User: The target is Peroxin-7 from Acalyptratae, a group of flies, and the sequence may be just one domain of it. The binder is an 81-residue minibinder.
Target sequence: MQSKTHTTTDRHGYSLRFSPFEANYLLLATSQLYGLAGGGSLFLLSQNSTSDGQSPNLSELCRLEWSDGLFDVAWCPYAADVAATASGDGSLQIWSGLDAEAAEGQETPKQPLICLQEHKNEIYSLDWGEQWNYHTLLSASWDRTLKLWDCNRQHSITTFVNP
Starting binder: EELRFKRGGDPDKIDDFEIESLKPFDNPGEVVLRARLADGEVLEIVPNDDDTVTVTIYDADDNVLETKTKSLAFVESLFVA

Predicted starting complex, target first:
């Protein structure tokens, strides 16, 4: 029997995304206190059958922590274990190693591979897709801008003033 | 195919906060929101003069646990329909 850790606040889910490579995998971006304060967690979840085989359960394969809320998550369309998160501190994280081995024998805490800090305010939406080029990531922020990112750069390639 | 999952975190825990006072956010330098959190913690919001707010969390003994700066527009969106 395992005990659970008590916290003073609950986390609210903001984005849930199925893996484009592994149908059973999902990422869930969460924030404490609606993003006003506290941190955020990115959960890697797996759908699996119980021993009775009747219904899928969600199990937590790993959990990644960030120092501010996470409001969106996007799987990388060309690397099965990579995803980006949007944070309330205006930063965007690229995480790697998001697979079943991440859970095996691992003690958190994993750090992001890349952290991009150009937006001035909370990022609320990400899109990582082939609309332009599948190496391209798009972010939207409460700083009233959209930013276009190339995965191979340390900064945005284009900034649009958002309506 | 999107699953909306509101409950992130521990499903057996429910944390509420209770708003004790709230006033218009066009009062820079004043506490415009005070809310009680679990375990005697208090959250206060103070607007600044630059379209940001300062959010502070205090413990039950009035020690500062956390301070963060957030955009005014984001915070207003949480409290205005």
């Amino acid at each position: 029997m395992q005990s659970k850790t008590h916290t003073t606040t609950d986390r609210h889910g903001y984005s849930l995304r199925f893996s484009p490579f592994e149908a059973n995998y999902l990422l869930l971006a969460t924030s404490q206190l609606y993003g006003l304060a506290g941190g955020g967690s990115l959960f890697l979840l797996s759908q699996n059958s119980t021993s009775d085989g009747q219904s899928p359960n969600l199990s937590e394969l790993c959990r990644l922590e960030w120092s501010d809320g996470l409001f969106d998550v996007a799987w990388c369309p060309y690397a099965a274990d990579v995803a980006a998160t949007a944070s309330g501190d205006g930063s965007l994280q690229i995480w790697s190693g998001l697979d079943a081995e991440a859970a095996e024998g691992q003690e958190t805490p994993k750090q992001p591979l890349i952290c991009l800090q150009e937006h001035k305010n909370e990022i609320y939406s990400l899109d990582w897709g082939e609309q332009w080029n599948y190496h391209t990531l798009l972010s939207a922020s409460w700083d009233r801008t959209l930013k276009l990112w190339d995965c191979n750069r340390q900064h945005s390639i284009t900034t649009f003033v958002n309506p | 195919e999107e699953l909306r999952f509101k409950r992130g975190g521990d499903p057996d825990k429910i944390d509420d906060f209770e708003i004790e006072s709230l006033k218009p956010f066009d009062n820079p330098g004043e506490v415009v929101l005070r809310a009680r959190l679990a375990d005697g913690e208090v959250l206060e919001i103070v607007p600044n003069d630059d379209d940001t707010v300062t959010v502070t969390i205090y413990d039950a003994d009035d020690n500062v646990l956390e301070t963060k700066t957030k955009s005014l527009a984001f915070v207003e969106s949480l409290f205005v329909a």
What does the site look like?

Reply: Peroxin-7 is the receptor that recognises one class of import signal on proteins bound for the peroxisome. The site is mostly loop. Its centre is a greasy stretch, Leu33, Tyr34, Leu36 and Ala37, broken up by Gly35 and Gly38. Around it lie His12, Tyr14, Ser67, Asp68, Phe71, Gly88, Asn121, Glu122 and Trp142, so there are two acidic residues and several aromatic ones. In the starting binder, Phe74 sits among the target's Gly35, Phe71, Glu122 and Trp142, Leu78 covers Tyr34 and Leu36, and Lys68 and Lys70 both pair with Asp68. Structures and binding effects alike are a prediction model's plausible guesses; none has been measured.

User: Take Glu2Pro+Val46Glu first. What do those residues touch, and what happens?

Reply: Neither has a steady target contact: Glu2 is in a loop near the binder's start, Val46 in a strand. The variant is predicted to bind better and becomes the running best. The new residues touch nothing on the target either, but the pose shifts and the binder's Ile45 now rests against the target's Leu36. That contact may help, though the two mutations can't be separated.

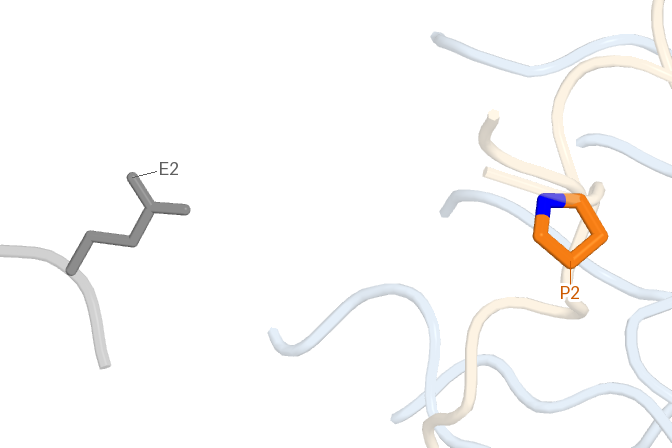
Glu2Pro, with the old binder laid onto the new pose (old side chain gray, new one orange); no target residue is close enough to be drawn. Dashes in these pictures mark polar contacts in a single prediction; the text goes by what most predictions agree on, which may be fewer bonds.

User: Next, Asp12Ser+Leu37Trp on that running best?

Reply: Asp12 is a loop residue without a target contact, while Leu37, in a strand, lies against the target's Leu33. This variant is predicted to bind worse, so the running best stays. Trp37 still meets Leu33, but the pose moves, and Phe17 loses Leu33 and Tyr34 while Ile45 loses Leu36. Perhaps the bulkier tryptophan is poorly accommodated.

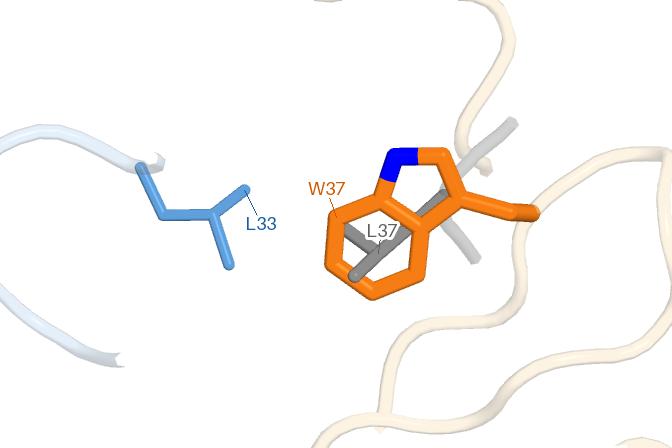
Leu37Trp beside the target's Leu33.

User: What about Gly8Glu+Val55Ala?

Reply: Gly8 is in a loop and touches nothing steadily; Val55, in a strand, covers part of the target's Leu36. Together the mutations are predicted to bind worse, and they are not kept. Ala55 has only a faint contact with Leu36, and Glu8 only grazes Asp10 and His12. The smaller alanine probably buries less of the leucine, though Glu8 may contribute too.

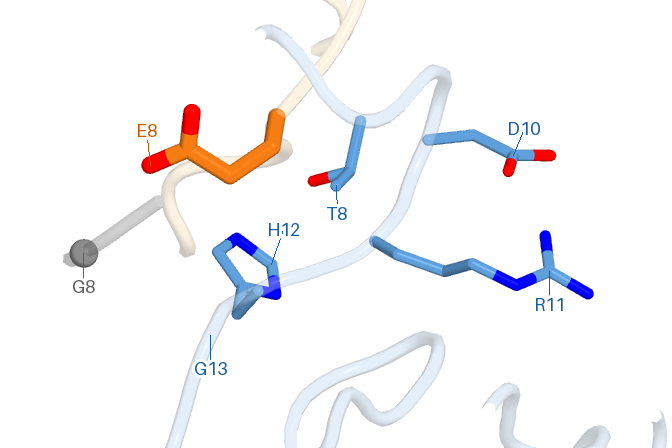
Gly8Glu, with the old binder laid onto the new pose, near the target's Thr8, Asp10, Arg11, His12 and Gly13.

User: And Gly9Met+Glu66Leu?

Reply: Gly9 is another loop residue with no steady contact. Glu66, in a strand, lies against the target's Ala37, and its side chain hydrogen-bonds to the backbone of Gly38. The outcome is again predicted to be worse, and the running best is unchanged. Leu66 keeps only a trace of contact with Ala37, Met9 merely brushes Tyr34, and Phe17 comes away from Leu33. A likely factor is that leucine's side chain cannot hydrogen-bond.

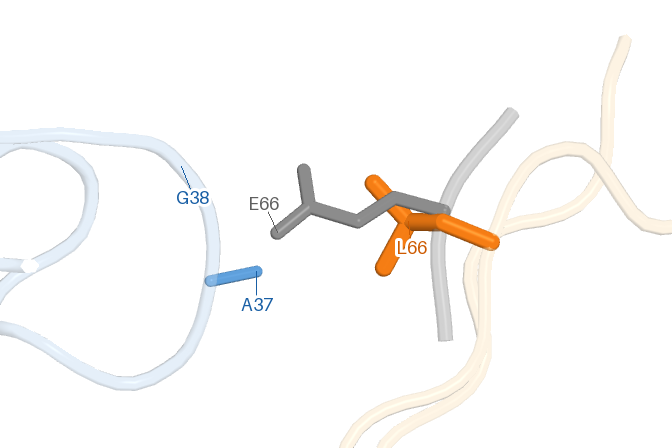
Glu66Leu beside the target's Ala37 and Gly38.

User: Asp49Ser+Lys70Pro, then. Does Lys70 do much?

Reply: On paper, yes. It hydrogen-bonds to the backbone of the target's Gly35 and Gly88, pairs with Asp68 and lies along Leu36. Asp49, in a loop, touches nothing. Yet the variant is predicted to bind about as well as the running best, which stays in place. Pro70 only skims Glu122. Lys68 gives up its hydrogen bonds to Gly38 and Ser67 but gains one to the backbone of Gly35, and Arg7 reaches Tyr34. Those gains may offset part of the loss; the contacts don't settle it.

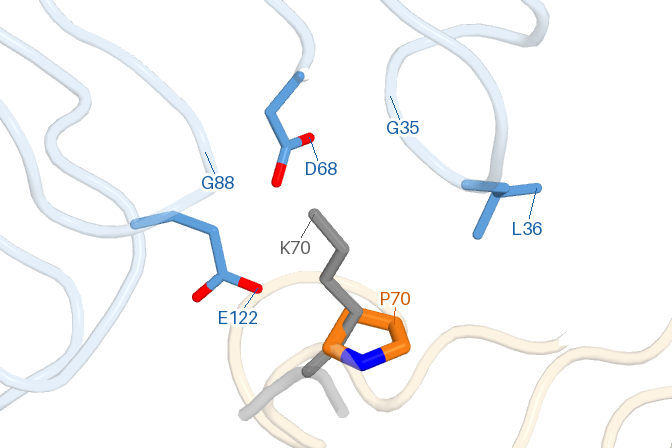
Lys70Pro near the target's Gly35, Leu36, Asp68, Gly88 and Glu122.

User: Asp16Gly+Asp39Ala?

Reply: Both aspartates are in loops, away from any steady target contact. Without them, the binder is predicted to bind better, and this variant is the new running best. Gly16 and Ala39 touch nothing on the target, and no other contact changes. The binder does lose two negative charges, but the contacts don't explain the gain.

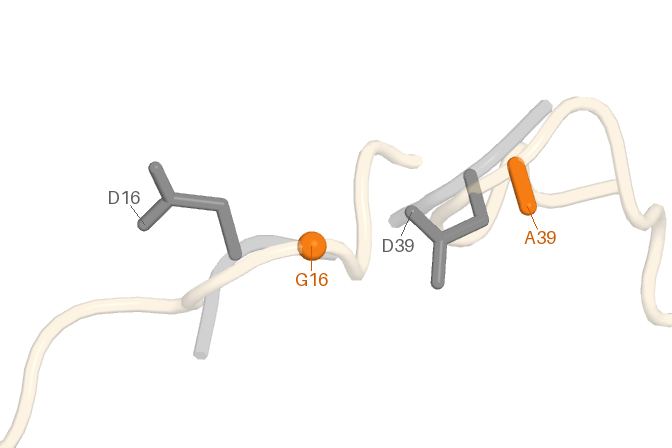
Asp16Gly and Asp39Ala; no target residue is close enough to be drawn.

User: Leu37 comes up again in Leu37Asn+Pro47Leu. What is at stake?

Reply: Leu37 still lies against the target's Leu33, while Pro47, in a strand, has no target contact. The pair is predicted to bind better and is carried forward. Asn37 makes no steady contact, nor does Leu47. Elsewhere, Ile14 settles against Tyr34 and Leu36, and Asp15 hydrogen-bonds to His12, while Phe17 loses Leu36. The added contacts may outweigh those lost, but which mutation matters is unclear.

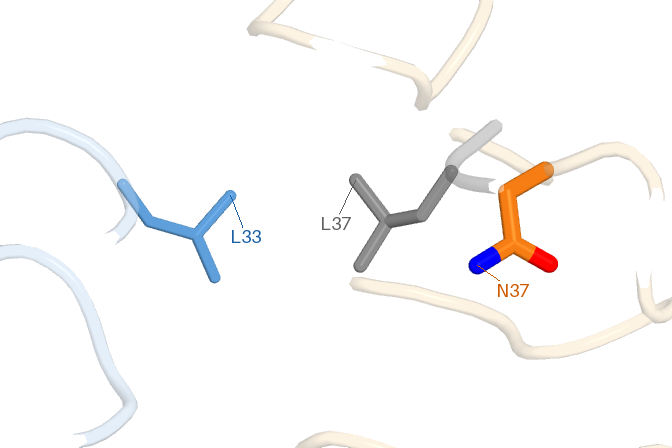
Leu37Asn beside the target's Leu33.

User: Now Asp12Asn+Leu33Ala, where Leu33 is the binder's own residue?

Reply: Yes, the binder's Leu33, in a strand; neither it nor Asp12 has a steady target contact. The variant is predicted to bind about equally well, so the running best stands. The new residues touch nothing, though Asp15 gains contact with Tyr34 and Val55 with Leu36. Why those additions bring no predicted benefit isn't clear.

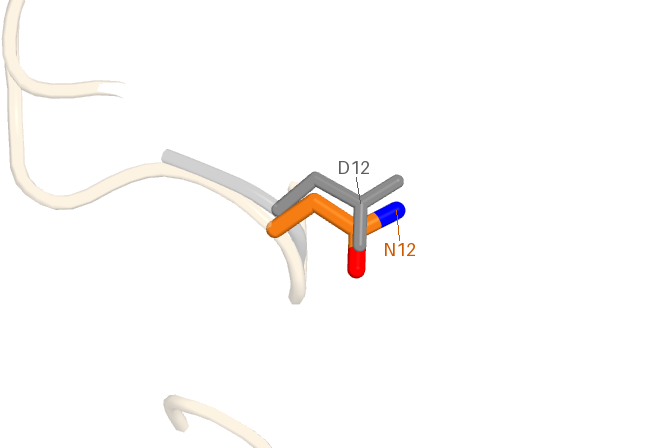
Asp12Asn; no target residue is close enough to be drawn.

User: How about Glu66Arg+Lys68Glu, which reverses two charges?

Reply: Glu66 contacts Ala37 and hydrogen-bonds to the backbone of Gly38. Lys68, in the same strand, pairs with the target's Asp68 and hydrogen-bonds to the backbone of Gly38 and Ser67. With both reversed, the design is predicted to bind worse and is dropped. Arg66 rests against Gly38, and Glu68 hydrogen-bonds to that glycine's backbone but now sits near Asp68. Like charges repel, which probably hurts, though Arg66 may share the blame.

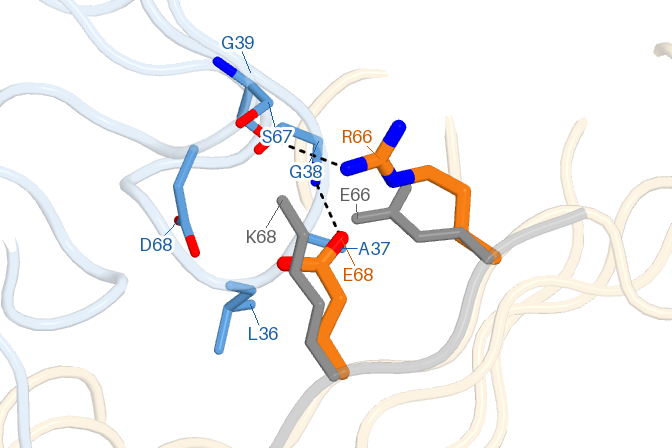
Glu66Arg and Lys68Glu near the target's Leu36, Ala37, Gly38, Gly39, Ser67 and Asp68.

User: Keep Glu66Arg but pair it with Phe74Glu?

Reply: Glu66 has the contacts just described. Phe74, in the helix, nestles among Gly35, Phe71, Glu122 and Trp142. This variant is predicted to bind much worse, and the running best remains. Arg66 reaches Gly38 and the backbone of Ser67, while Glu74 still meets Glu122 and Trp142 but loses Gly35 and Phe71. A negative charge beside the target's Glu122, in place of an aromatic ring, is a plausible cause.

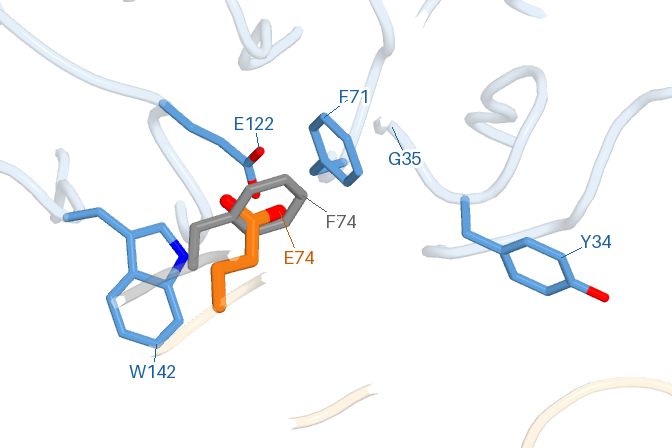
Phe74Glu near the target's Tyr34, Gly35, Phe71, Glu122 and Trp142.

User: Ala73Gly+Val75Ile, on either side of Phe74?

Reply: Ala73 touches Trp142 and Val75 touches Leu36, both from the helix. The change is predicted to leave binding about the same, and it is not adopted. Gly73 and Ile75 each keep only a slight contact with the same partners, and Leu78 loses Tyr34. These contacts may simply matter little, since weakening them costs nothing clear.

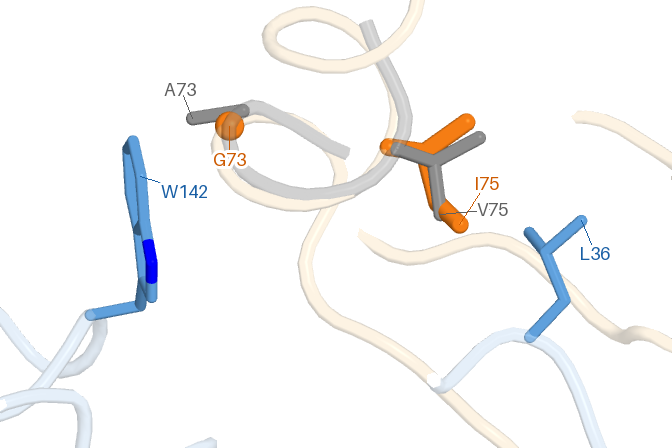
Ala73Gly and Val75Ile near the target's Leu36 and Trp142.

User: Ile14Tyr+Phe74Asn?

Reply: Ile14, in a loop, covers Tyr34 and Leu36; Phe74 holds the pocket described earlier. Here too the design is predicted to bind much worse, so it goes no further. Tyr14 turns to Leu33 and Gly38, and Asn74 makes only glancing contact with Glu122 and Trp142. The pose also shifts: Phe5 and Arg7 leave Tyr34, and Asp15 loses its hydrogen bond to His12. Small, polar asparagine is a poor substitute for a buried ring, but Ile14Tyr could also be to blame.

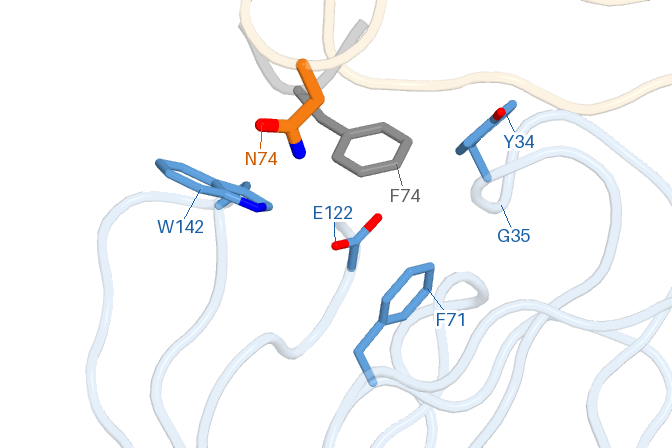
Phe74Asn near the target's Tyr34, Gly35, Phe71, Glu122 and Trp142.

User: Glu66Lys+Leu78Asn?

Reply: Glu66 contacts Ala37 and Gly38 as before, and Leu78, in the helix, covers Tyr34 and Leu36. The variant is predicted to bind worse, leaving the running best as it was. Lys66 lightly touches Gln32 and Gly38, and Asn78 retains only weak contact with Tyr34 and Leu36. Polar asparagine probably suits that greasy patch less well than leucine, though the pair can't be untangled.

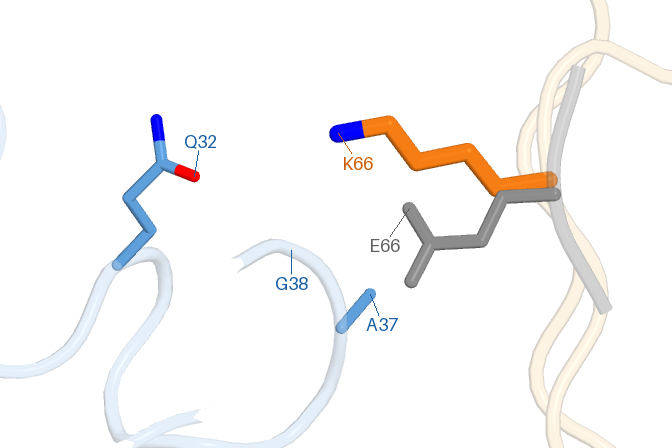
Glu66Lys near the target's Gln32, Ala37 and Gly38.

User: Ile14Tyr again, this time with Phe5Met?

Reply: Phe5, a loop residue, lies against Tyr34, and Ile14 against Tyr34 and Leu36. The result is predicted to be much worse binding, and the running best holds. Met5 has no steady contact, while Tyr14 moves to Leu33, Ala37 and Gly38. Val55 and Lys70 both gain Leu36, evidently without making up the difference. Losing Phe5's aromatic ring beside Tyr34 may matter, as may the larger Tyr14.

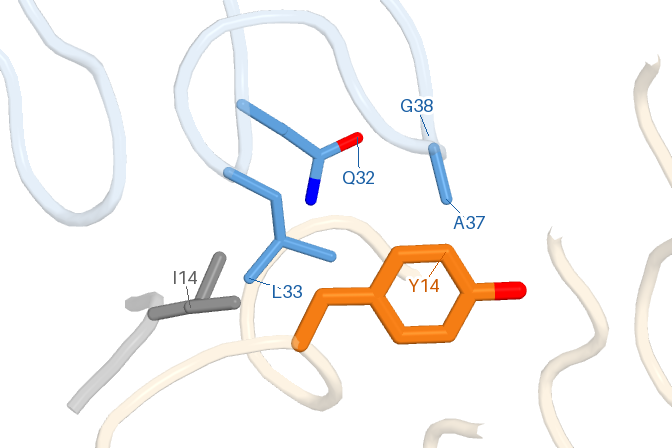
Ile14Tyr, with the old binder laid onto the new pose, near the target's Gln32, Leu33, Ala37 and Gly38.

User: And Ile57Leu+Ser77Asn?

Reply: Ile57, in a strand, touches Ala37; Ser77, in the helix, touches Trp142. The variant is predicted to bind about as well, so nothing is carried forward. Leu57 loses Ala37, while Asn77 stays against Trp142. The Ala37 contact from position 57 therefore looks dispensable.

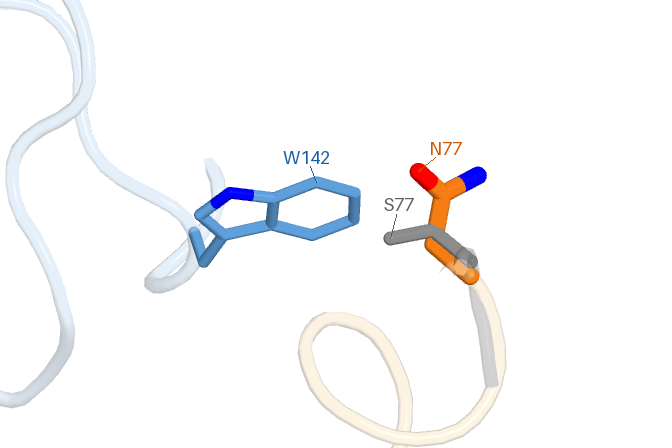
Ser77Asn beside the target's Trp142.

User: So which design is best overall?

Reply: The one carrying Glu2Pro+Val46Glu, Asp16Gly+Asp39Ala and Leu37Asn+Pro47Leu. It is predicted to bind much better than the start.
Final binder: EPLRFKRGGDPDKIDGFEIESLKPFDNPGEVVLRARNAAGEVLEIELNDDDTVTVTIYDADDNVLETKTKSLAFVESLFVA

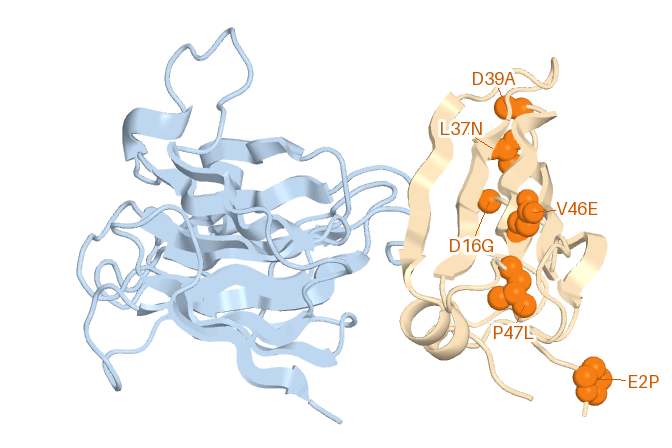
The whole final complex, target pale blue and binder pale orange, with the side chains that differ from the start as orange spheres.

User: What does this target want from a binder?

Reply: The predictions favor a large aromatic at position 74, filling the space between Gly35, Phe71, Glu122 and Trp142; both polar replacements come with much worse predicted binding, each alongside another mutation. They also favor compact, greasy Ile14 over tyrosine against Tyr34 and Leu36, and probably Phe5 and Leu78 on the same patch, though those two were changed only in pairs.

Glu66 looks worth keeping for Ala37 and the backbone of Gly38: leucine, arginine and lysine there all appear in worse variants, again never alone. Near Asp68, a positive residue at 68 seems wise and a negative one risky. Lys70, despite its many contacts, looks replaceable, as do Ala73, Val75, Ile57 and Ser77, at least by the residues tried.

At position 37, avoid tryptophan; asparagine is acceptable even without touching the target. Finally, all three predicted gains come from mutations that don't touch the target themselves, so residues outside the interface deserve attention too, even where the contacts can't say why.